# Redesigning a nanobody against a bacterial carrier domain, one replacement at a time

One serine gives this surface its identity: in carrier domains, it is where the phosphopantetheine arm is attached. The target is a carrier domain-containing protein from Bacteria, and the sequence used may be one domain of it. The binder is a nanobody. Every structure and outcome below is computed by a prediction model; none has been tested at the bench.

Target sequence: MSVRLKVVSAMRQVASEQERQLSALDDEAVLANSGLDSLCFAIIVARLEDELGVDPFTASEEVYFPVTLSDFVSLYEHAVAA

Starting nanobody: QVQLVESGGGSVQAGGSLRLSCAASGQTSSINIMGWFRQAPGKEREGVAALFTLFLATYYADSVKGRFTVSLDNAKNTVYLQMNSLKPEDTALYYCAAEVDGRRLTLRQEVYDYWGQGTQVTVSA

Predicted starting complex, target first:
Amino acid sequence: MSVRLKVVSAMRQVASEQERQLSALDDEAVLANSGLDSLCFAIIVARLEDELGVDPFTASEEVYFPVTLSDFVSLYEHAVAA
Amino acid sequence: QVQLVESGGGSVQAGGSLRLSCAASGQTSSINIMGWFRQAPGKEREGVAALFTLFLATYYADSVKGRFTVSLDNAKNTVYLQMNSLKPEDTALYYCAAEVDGRRLTLRQEVYDYWGQGTQVTVSA
């Protein structure tokens, strides 16, 4: 499963578990408007660390935090490739 | 605008713990990053910890890593700093700070838009 599919799958799983209505997830989707709150994203990041073995937010203080789904997927793609 | 009010400072013996609070009020919806800073007497103000609010992603100064934990209660617009295993060197005035539309976690004070008044922490030997 691609990194993108793993990220989207984690978002859908957590949205379901937290009883959140998830917006459409195209590449331009703004994460803050997704229907997921900060608790949801904390859980998603923890699960992606378990699944992918990376946490892109602790790699350096130079990391730009994501605004869109494309940004979020790219963080994990770059962290996995490193 | 945004107001930040720190609380929870006090005096404790080395090895003790304190929890600081920073309540944010006003136009808080665009605050992306919250930070904690400290200034000891005669020293430059230094960054302690920062948190990106959407992901609860954190960054810590090396001197506090493993001892301090930053957290967020979104419902109360309140950021916490849990300080464990306190040392006399942690004695300082602790400031809360906020960055509007920030995208990069940093301990550089120049990028923070809003600042609290500070709360004093004193750690005795």

Both chains are numbered sequentially, so nanobody numbers follow no antibody scheme. The serine is the target's S38, at the start of a helix that also carries F41 and A42. Beside it lie the hydrophobic F57, V63, F65, P66 and F72, and an acidic pair, E61 and E62. In the starting model, the binder's CDR2 (F52 to Y59) covers the hydrophobic part, while its CDR3, through R103 and R104, runs along the loop from E62 to V67. Each candidate below changes the working design, meaning the best one so far.

1. F52M yields a binder that is predicted to grip the target more firmly than the starting design. Position 52 is in CDR2, where the phenylalanine packs against the target's F65. The methionine keeps that contact and adds F57 and V63. Its slim, flexible side chain may simply suit this uneven hydrophobic patch better than a rigid ring. M52 joins the working design.

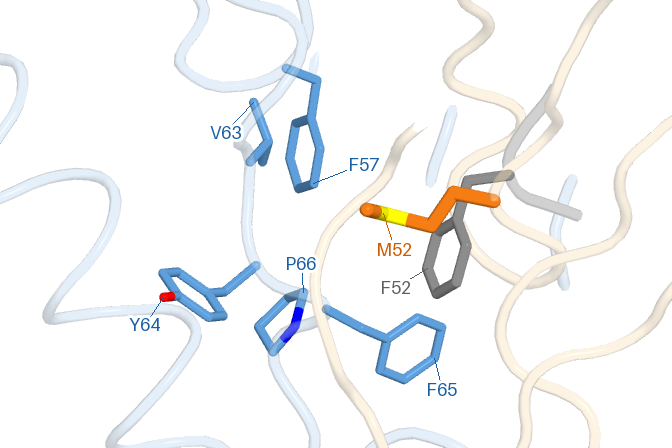
F52M in close-up, with the old side chain in gray, the new one in orange and the target's F57, V63, Y64, F65 and P66 in blue. Each close-up shows one of several predicted models, with close polar atoms joined by dashes; only those that persist from model to model count as bonds in the text.

2. For the candidate L105Q/V111E, both replacements in CDR3, the predicted affinity shows a gain. L105 pairs backbone to backbone with the target's V63. In the new model, Q105 instead uses its side chain to hydrogen-bond to the backbone of E62, and packs on E62 and Y64. A polar side chain plausibly suits this polar stretch. R104 loses its salt bridge with E62, while Y59 gains contacts with F57 and V63. Residue 111 has no steady contact before or after, so its share is unknown. Both replacements are kept.

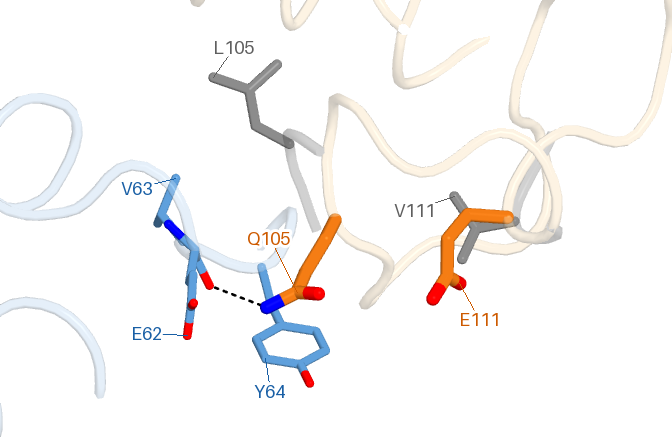
L105Q and V111E, with the old binder laid onto the new pose, near the target's E62, V63 and Y64.

3. Binding is evaluated for N32D/R103L, and the prediction is that the pair hurts it badly. In the working design, N32 (CDR1) packs on the target's F65, and R103 (CDR3) forms a salt bridge with D71, packs on V67 and D71, and shares a backbone hydrogen bond with F65. The new model is too uncertain for its contacts to be read. Leucine has no charge to offer D71, which may be part of the problem. The working design stands.

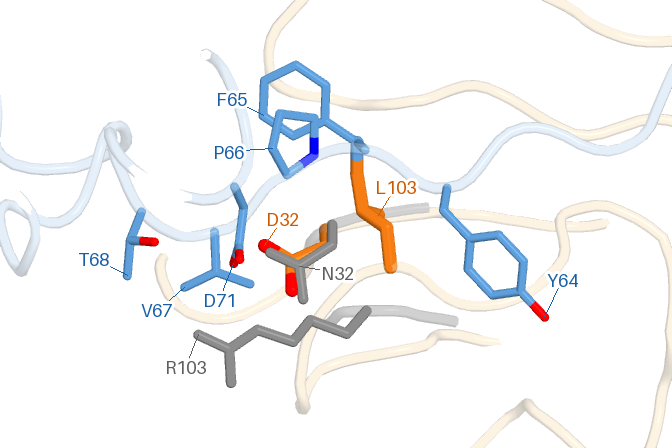
N32D and R103L in close-up, with the target's Y64, F65, P66, V67, T68 and D71.

4. L54I/G102Y yields a binder that, compared with the working design, is predicted to grip the target far less firmly. L54 (CDR2) sits among the target's L31, F41 and F65; G102 (CDR3) only grazes F65 and V67. No dependable pose emerges for the pair. Isoleucine is as greasy as leucine but branches nearer the backbone, so shape may matter here, though the tyrosine could equally be at fault. Neither replacement is kept.

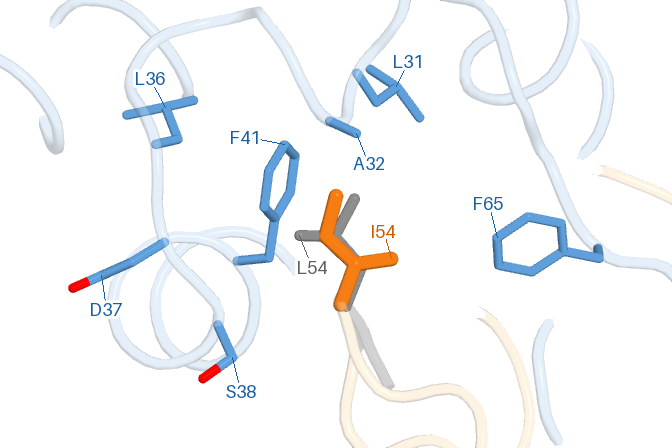
L54I in close-up, with the target's L31, A32, L36, D37, S38, F41 and F65.

5. For R104K alone, the predicted affinity shows a loss. This CDR3 residue shares a backbone hydrogen bond with the target's F65, and the lysine keeps it. Both side chains are positively charged, and the listed contacts do not explain the drop. R104 stays.

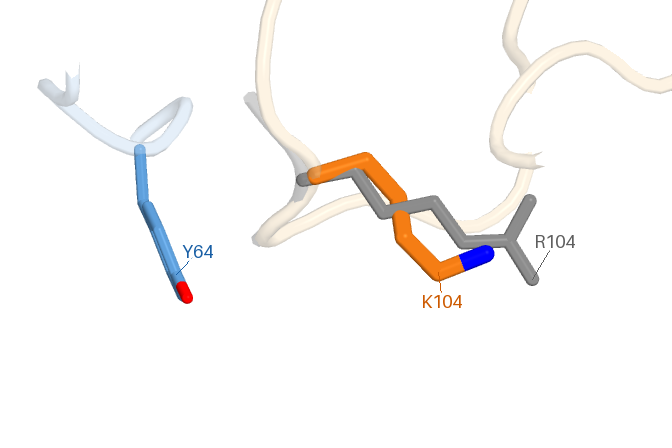
R104K in close-up, with the target's Y64.

6. Binding is evaluated for E99Q/R104K, and here the predicted effect is a helpful one. K104 now packs on the target's E62 and Y64 and forms a salt bridge with E62, while N74 regains a hydrogen bond to S38. Y59 gives up its contacts with F57 and V63. Since R104K alone is predicted to lose, the difference comes from adding E99Q. Residue 99 has no steady contact with the target in either model; removing a negative charge from a binder that faces acidic residues may help indirectly. Q99 and K104 both enter the working design.

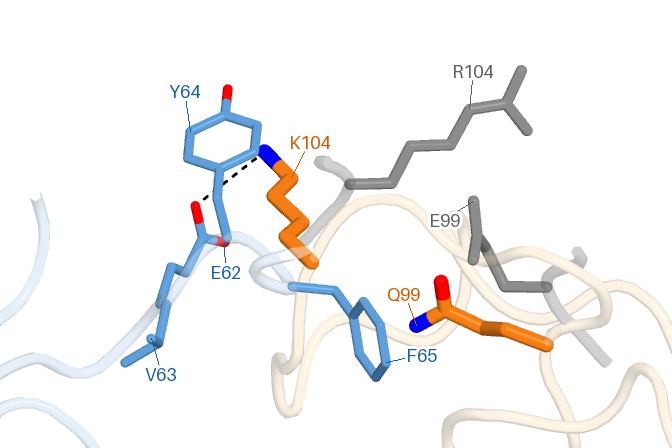
E99Q and R104K in close-up, with the target's E62, V63, Y64 and F65.

7. T106A/R108Y yields a binder predicted to hold the target much less firmly than the working design. Both CDR3 residues engage the target's E62: T106 through a hydrogen bond and packing, R108 through a salt bridge. A106 packs on F65 instead, and Y108 manages only a hydrogen bond to E62. Trading a charged partner for a neutral one probably weakens this acidic contact. T106 and R108 remain.

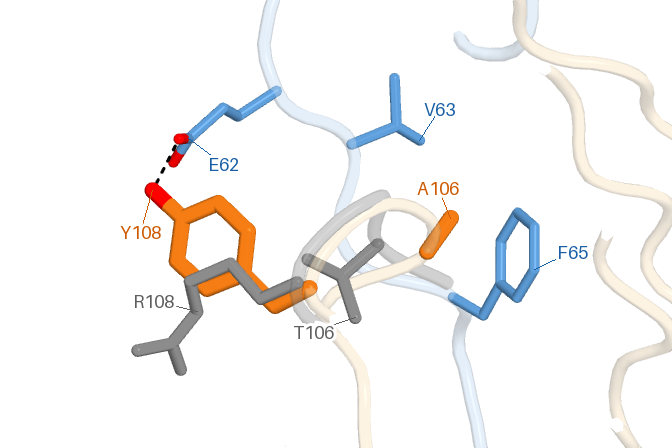
T106A and R108Y, with the old binder laid onto the new pose, near the target's E62, V63 and F65.

8. For M52Y/Q105L, the predicted affinity shows a large loss. M52 packs on the target's F57, V63, F65 and P66, and Q105 shares a backbone hydrogen bond with V63. The replacements leave no pose clear enough to interpret. Tyrosine would bring a polar hydroxyl into a mostly hydrophobic patch, a possible reason, but the two changes cannot be separated. The working design is unchanged.

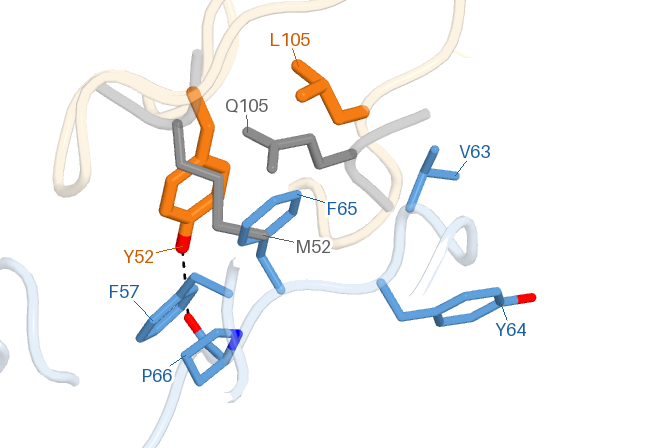
M52Y and Q105L in close-up, with the target's F57, V63, Y64, F65 and P66.

9. Binding is evaluated for K104R/Q105L, and the pair is predicted to hurt it. R104 keeps the salt bridge with the target's E62 and the packing on Y64, but no longer packs on E62. L105 keeps its backbone hydrogen bond with V63. Elsewhere L56 loses A42. With the main contacts intact, a plausible cost is the greasy leucine beside a polar stretch. K104 and Q105 stay.

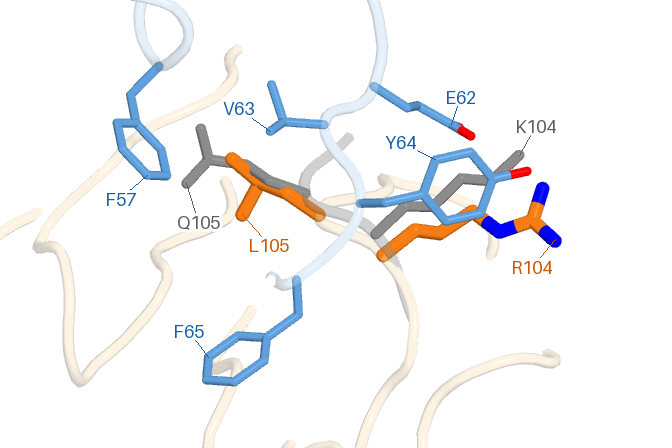
K104R and Q105L in close-up, with the target's F57, E62, V63, Y64 and F65.

10. M52L/T106H yields a binder that is predicted to grip far less firmly than the working design. L52 holds on to the target's F57 and F65 but loses V63 and P66, perhaps because leucine is shorter than methionine. H106 turns from E62 to E61, packing there and hydrogen-bonding to its backbone. K104 also stops packing on E62. Some new contacts appear, including Y59 with V63, without rescuing the prediction. Neither replacement is adopted.

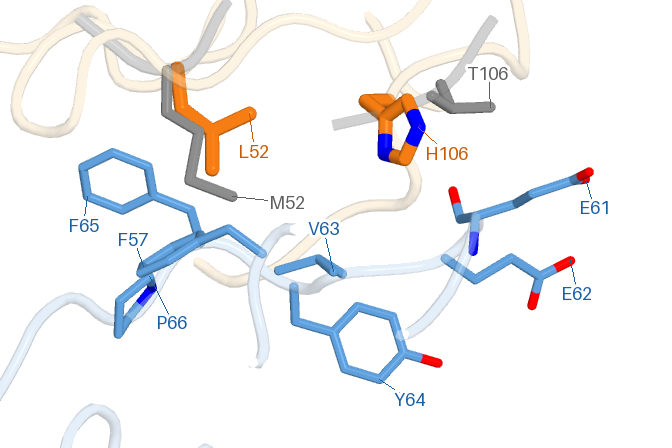
M52L and T106H in close-up, with the target's F57, E61, E62, V63, Y64, F65 and P66.

11. For L56F/R103K, the predicted affinity shows a large loss. F56 still packs on the target's S38 but loses A42. K103 merely brushes V63, Y64 and F65, without the backbone hydrogen bond R103 has with F65. That bond does not directly involve the side chain, so its absence suggests the loop has shifted. F55 also loses L31, and Y59 loses E61. The design carried forward keeps L56 and R103.

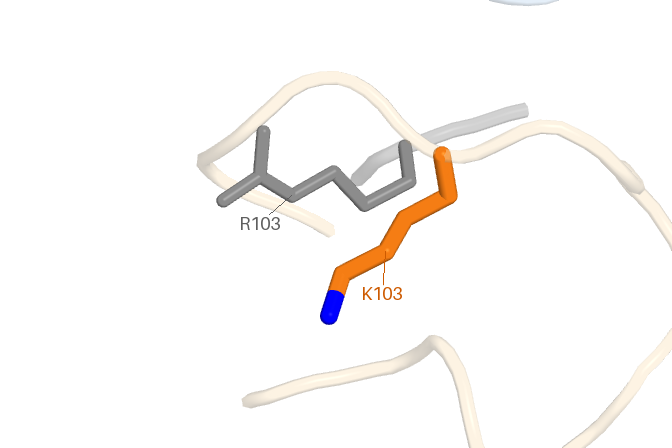
R103K in close-up, with no target residue near enough to be drawn.

12. Binding is evaluated for F55M/Y59F, and the pair is predicted to hurt it badly. F55 is the center of CDR2, touching the target's L31, F41, F57, F65, P66 and F72; M55 loses L31 and F65. F59 swaps S60 and E61 for F57 and V63. The salt bridge from K104 to E62 disappears too. Losing an aromatic ring amid so many target aromatics may be costly. F55 and Y59 are retained.

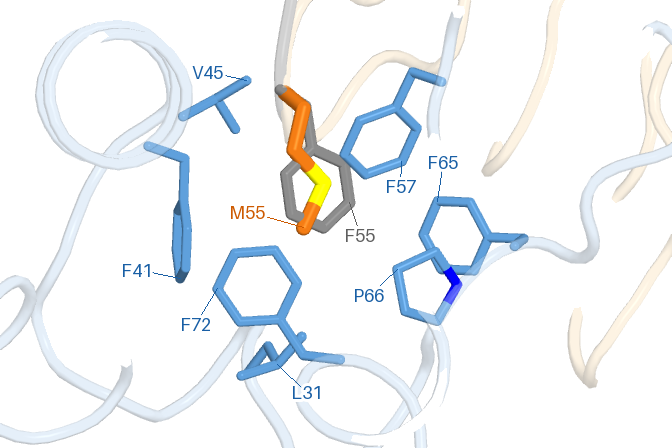
F55M in close-up, with the target's L31, F41, V45, F57, F65, P66 and F72.

13. F55W/Y59A yields a binder predicted to grip the target far less firmly than the working design. The same two positions change, now to a larger ring at 55 and a very small side chain at 59. The model settles on no trustworthy pose. Tryptophan may be too bulky for the space phenylalanine fills, but alanine also removes most of Y59, so the blame cannot be assigned. Nothing is carried forward.

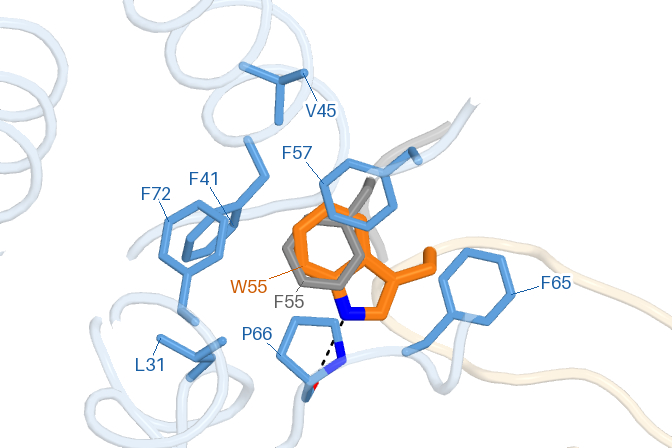
F55W in close-up, with the target's L31, F41, V45, F57, F65, P66 and F72.

14. For M52Y/R108Y, the predicted affinity shows a large loss. M52 lies on the hydrophobic patch, and R108 forms a salt bridge with the target's E62. The resulting pose is too unsure to say what replaces these contacts. Tyrosine at 108 cannot supply the arginine's positive charge, which fits the result without proving the cause. M52 and R108 stay.

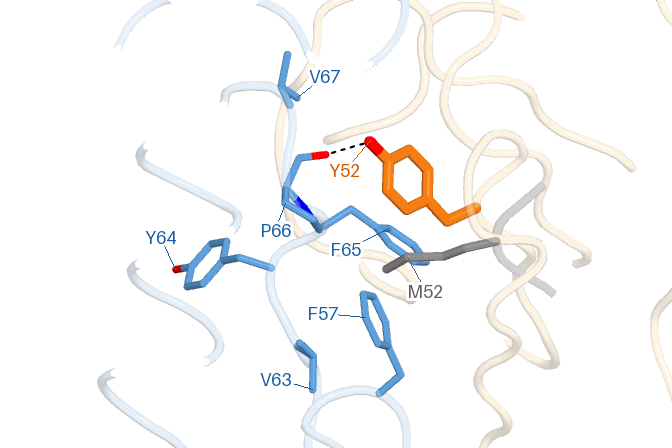
M52Y in close-up, with the target's F57, V63, Y64, F65, P66 and V67.

15. Binding is evaluated for L54V/T106R, and the prediction is severe harm. L54 packs on the target's L31, F41 and F65, and T106 contacts E62. No reliable arrangement is predicted for the new pair. Valine is smaller than leucine and, like isoleucine, branches next to the backbone, so it may fill the site poorly. An extra positive charge near E62 does not rescue the candidate. L54 and T106 are kept.

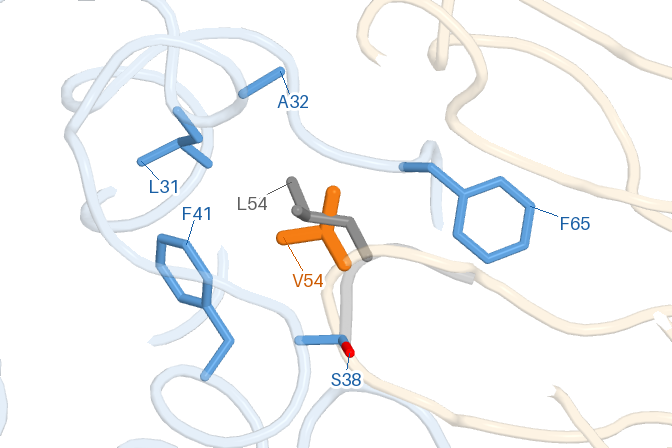
L54V in close-up, with the target's L31, A32, S38, F41 and F65.

16. F55Q/T58D yields a binder that, against the working design, is predicted to grip much less firmly. F55 is surrounded by hydrophobic target residues, whereas the binder's T58 only skims the target's F57 and T58. The new pose cannot be read with confidence. Glutamine's polar end is probably a poor match for the greasy surroundings of position 55, although the new aspartate may contribute. Both replacements are dropped.

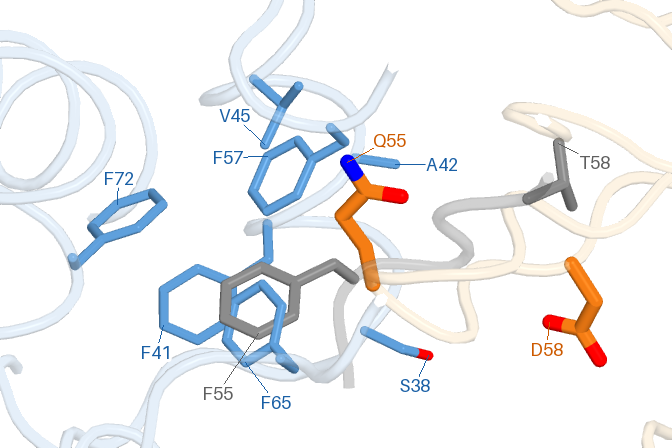
F55Q and T58D in close-up, with the target's S38, F41, A42, V45, F57, F65 and F72.

The overall best is therefore the E99Q/R104K candidate, which also carries F52M, L105Q and V111E. Its predicted improvement over the start is large.

Final nanobody: QVQLVESGGGSVQAGGSLRLSCAASGQTSSINIMGWFRQAPGKEREGVAALMTLFLATYYADSVKGRFTVSLDNAKNTVYLQMNSLKPEDTALYYCAAQVDGRKQTLRQEEYDYWGQGTQVTVSA

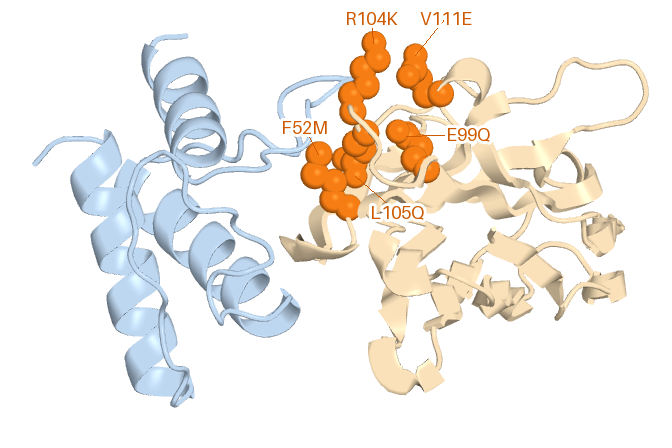
The whole final complex, with the target in pale blue, the binder in pale orange and the side chains that differ from the start as orange spheres.

What does this target want from a binder? The predictions favor a hydrophobic CDR2 pressed against the patch around F41, F57 and F65. Position 55 looks best as phenylalanine: methionine, tryptophan and glutamine all appear in losing pairs. Position 54 favors leucine over its branched relatives, and position 52 favors methionine, the only one of these preferences supported by a single replacement. Leucine at 56 and tyrosine at 59 also seem worth keeping.

Along CDR3, the predictions favor positive charge facing E62, from K104 and R108, with threonine at 106 and glutamine at 105 beside them. Lysine at 104 pays off only alongside Q99, so those two belong together. R103 is best left alone, since its backbone hydrogen bond to F65 is part of the final interface.

The things to avoid are polar groups in the hydrophobic patch, ring or branching changes at 54 and 55, and the loss of positive charge opposite E62. Most of these warnings come from paired replacements, so they are sound starting assumptions rather than settled rules.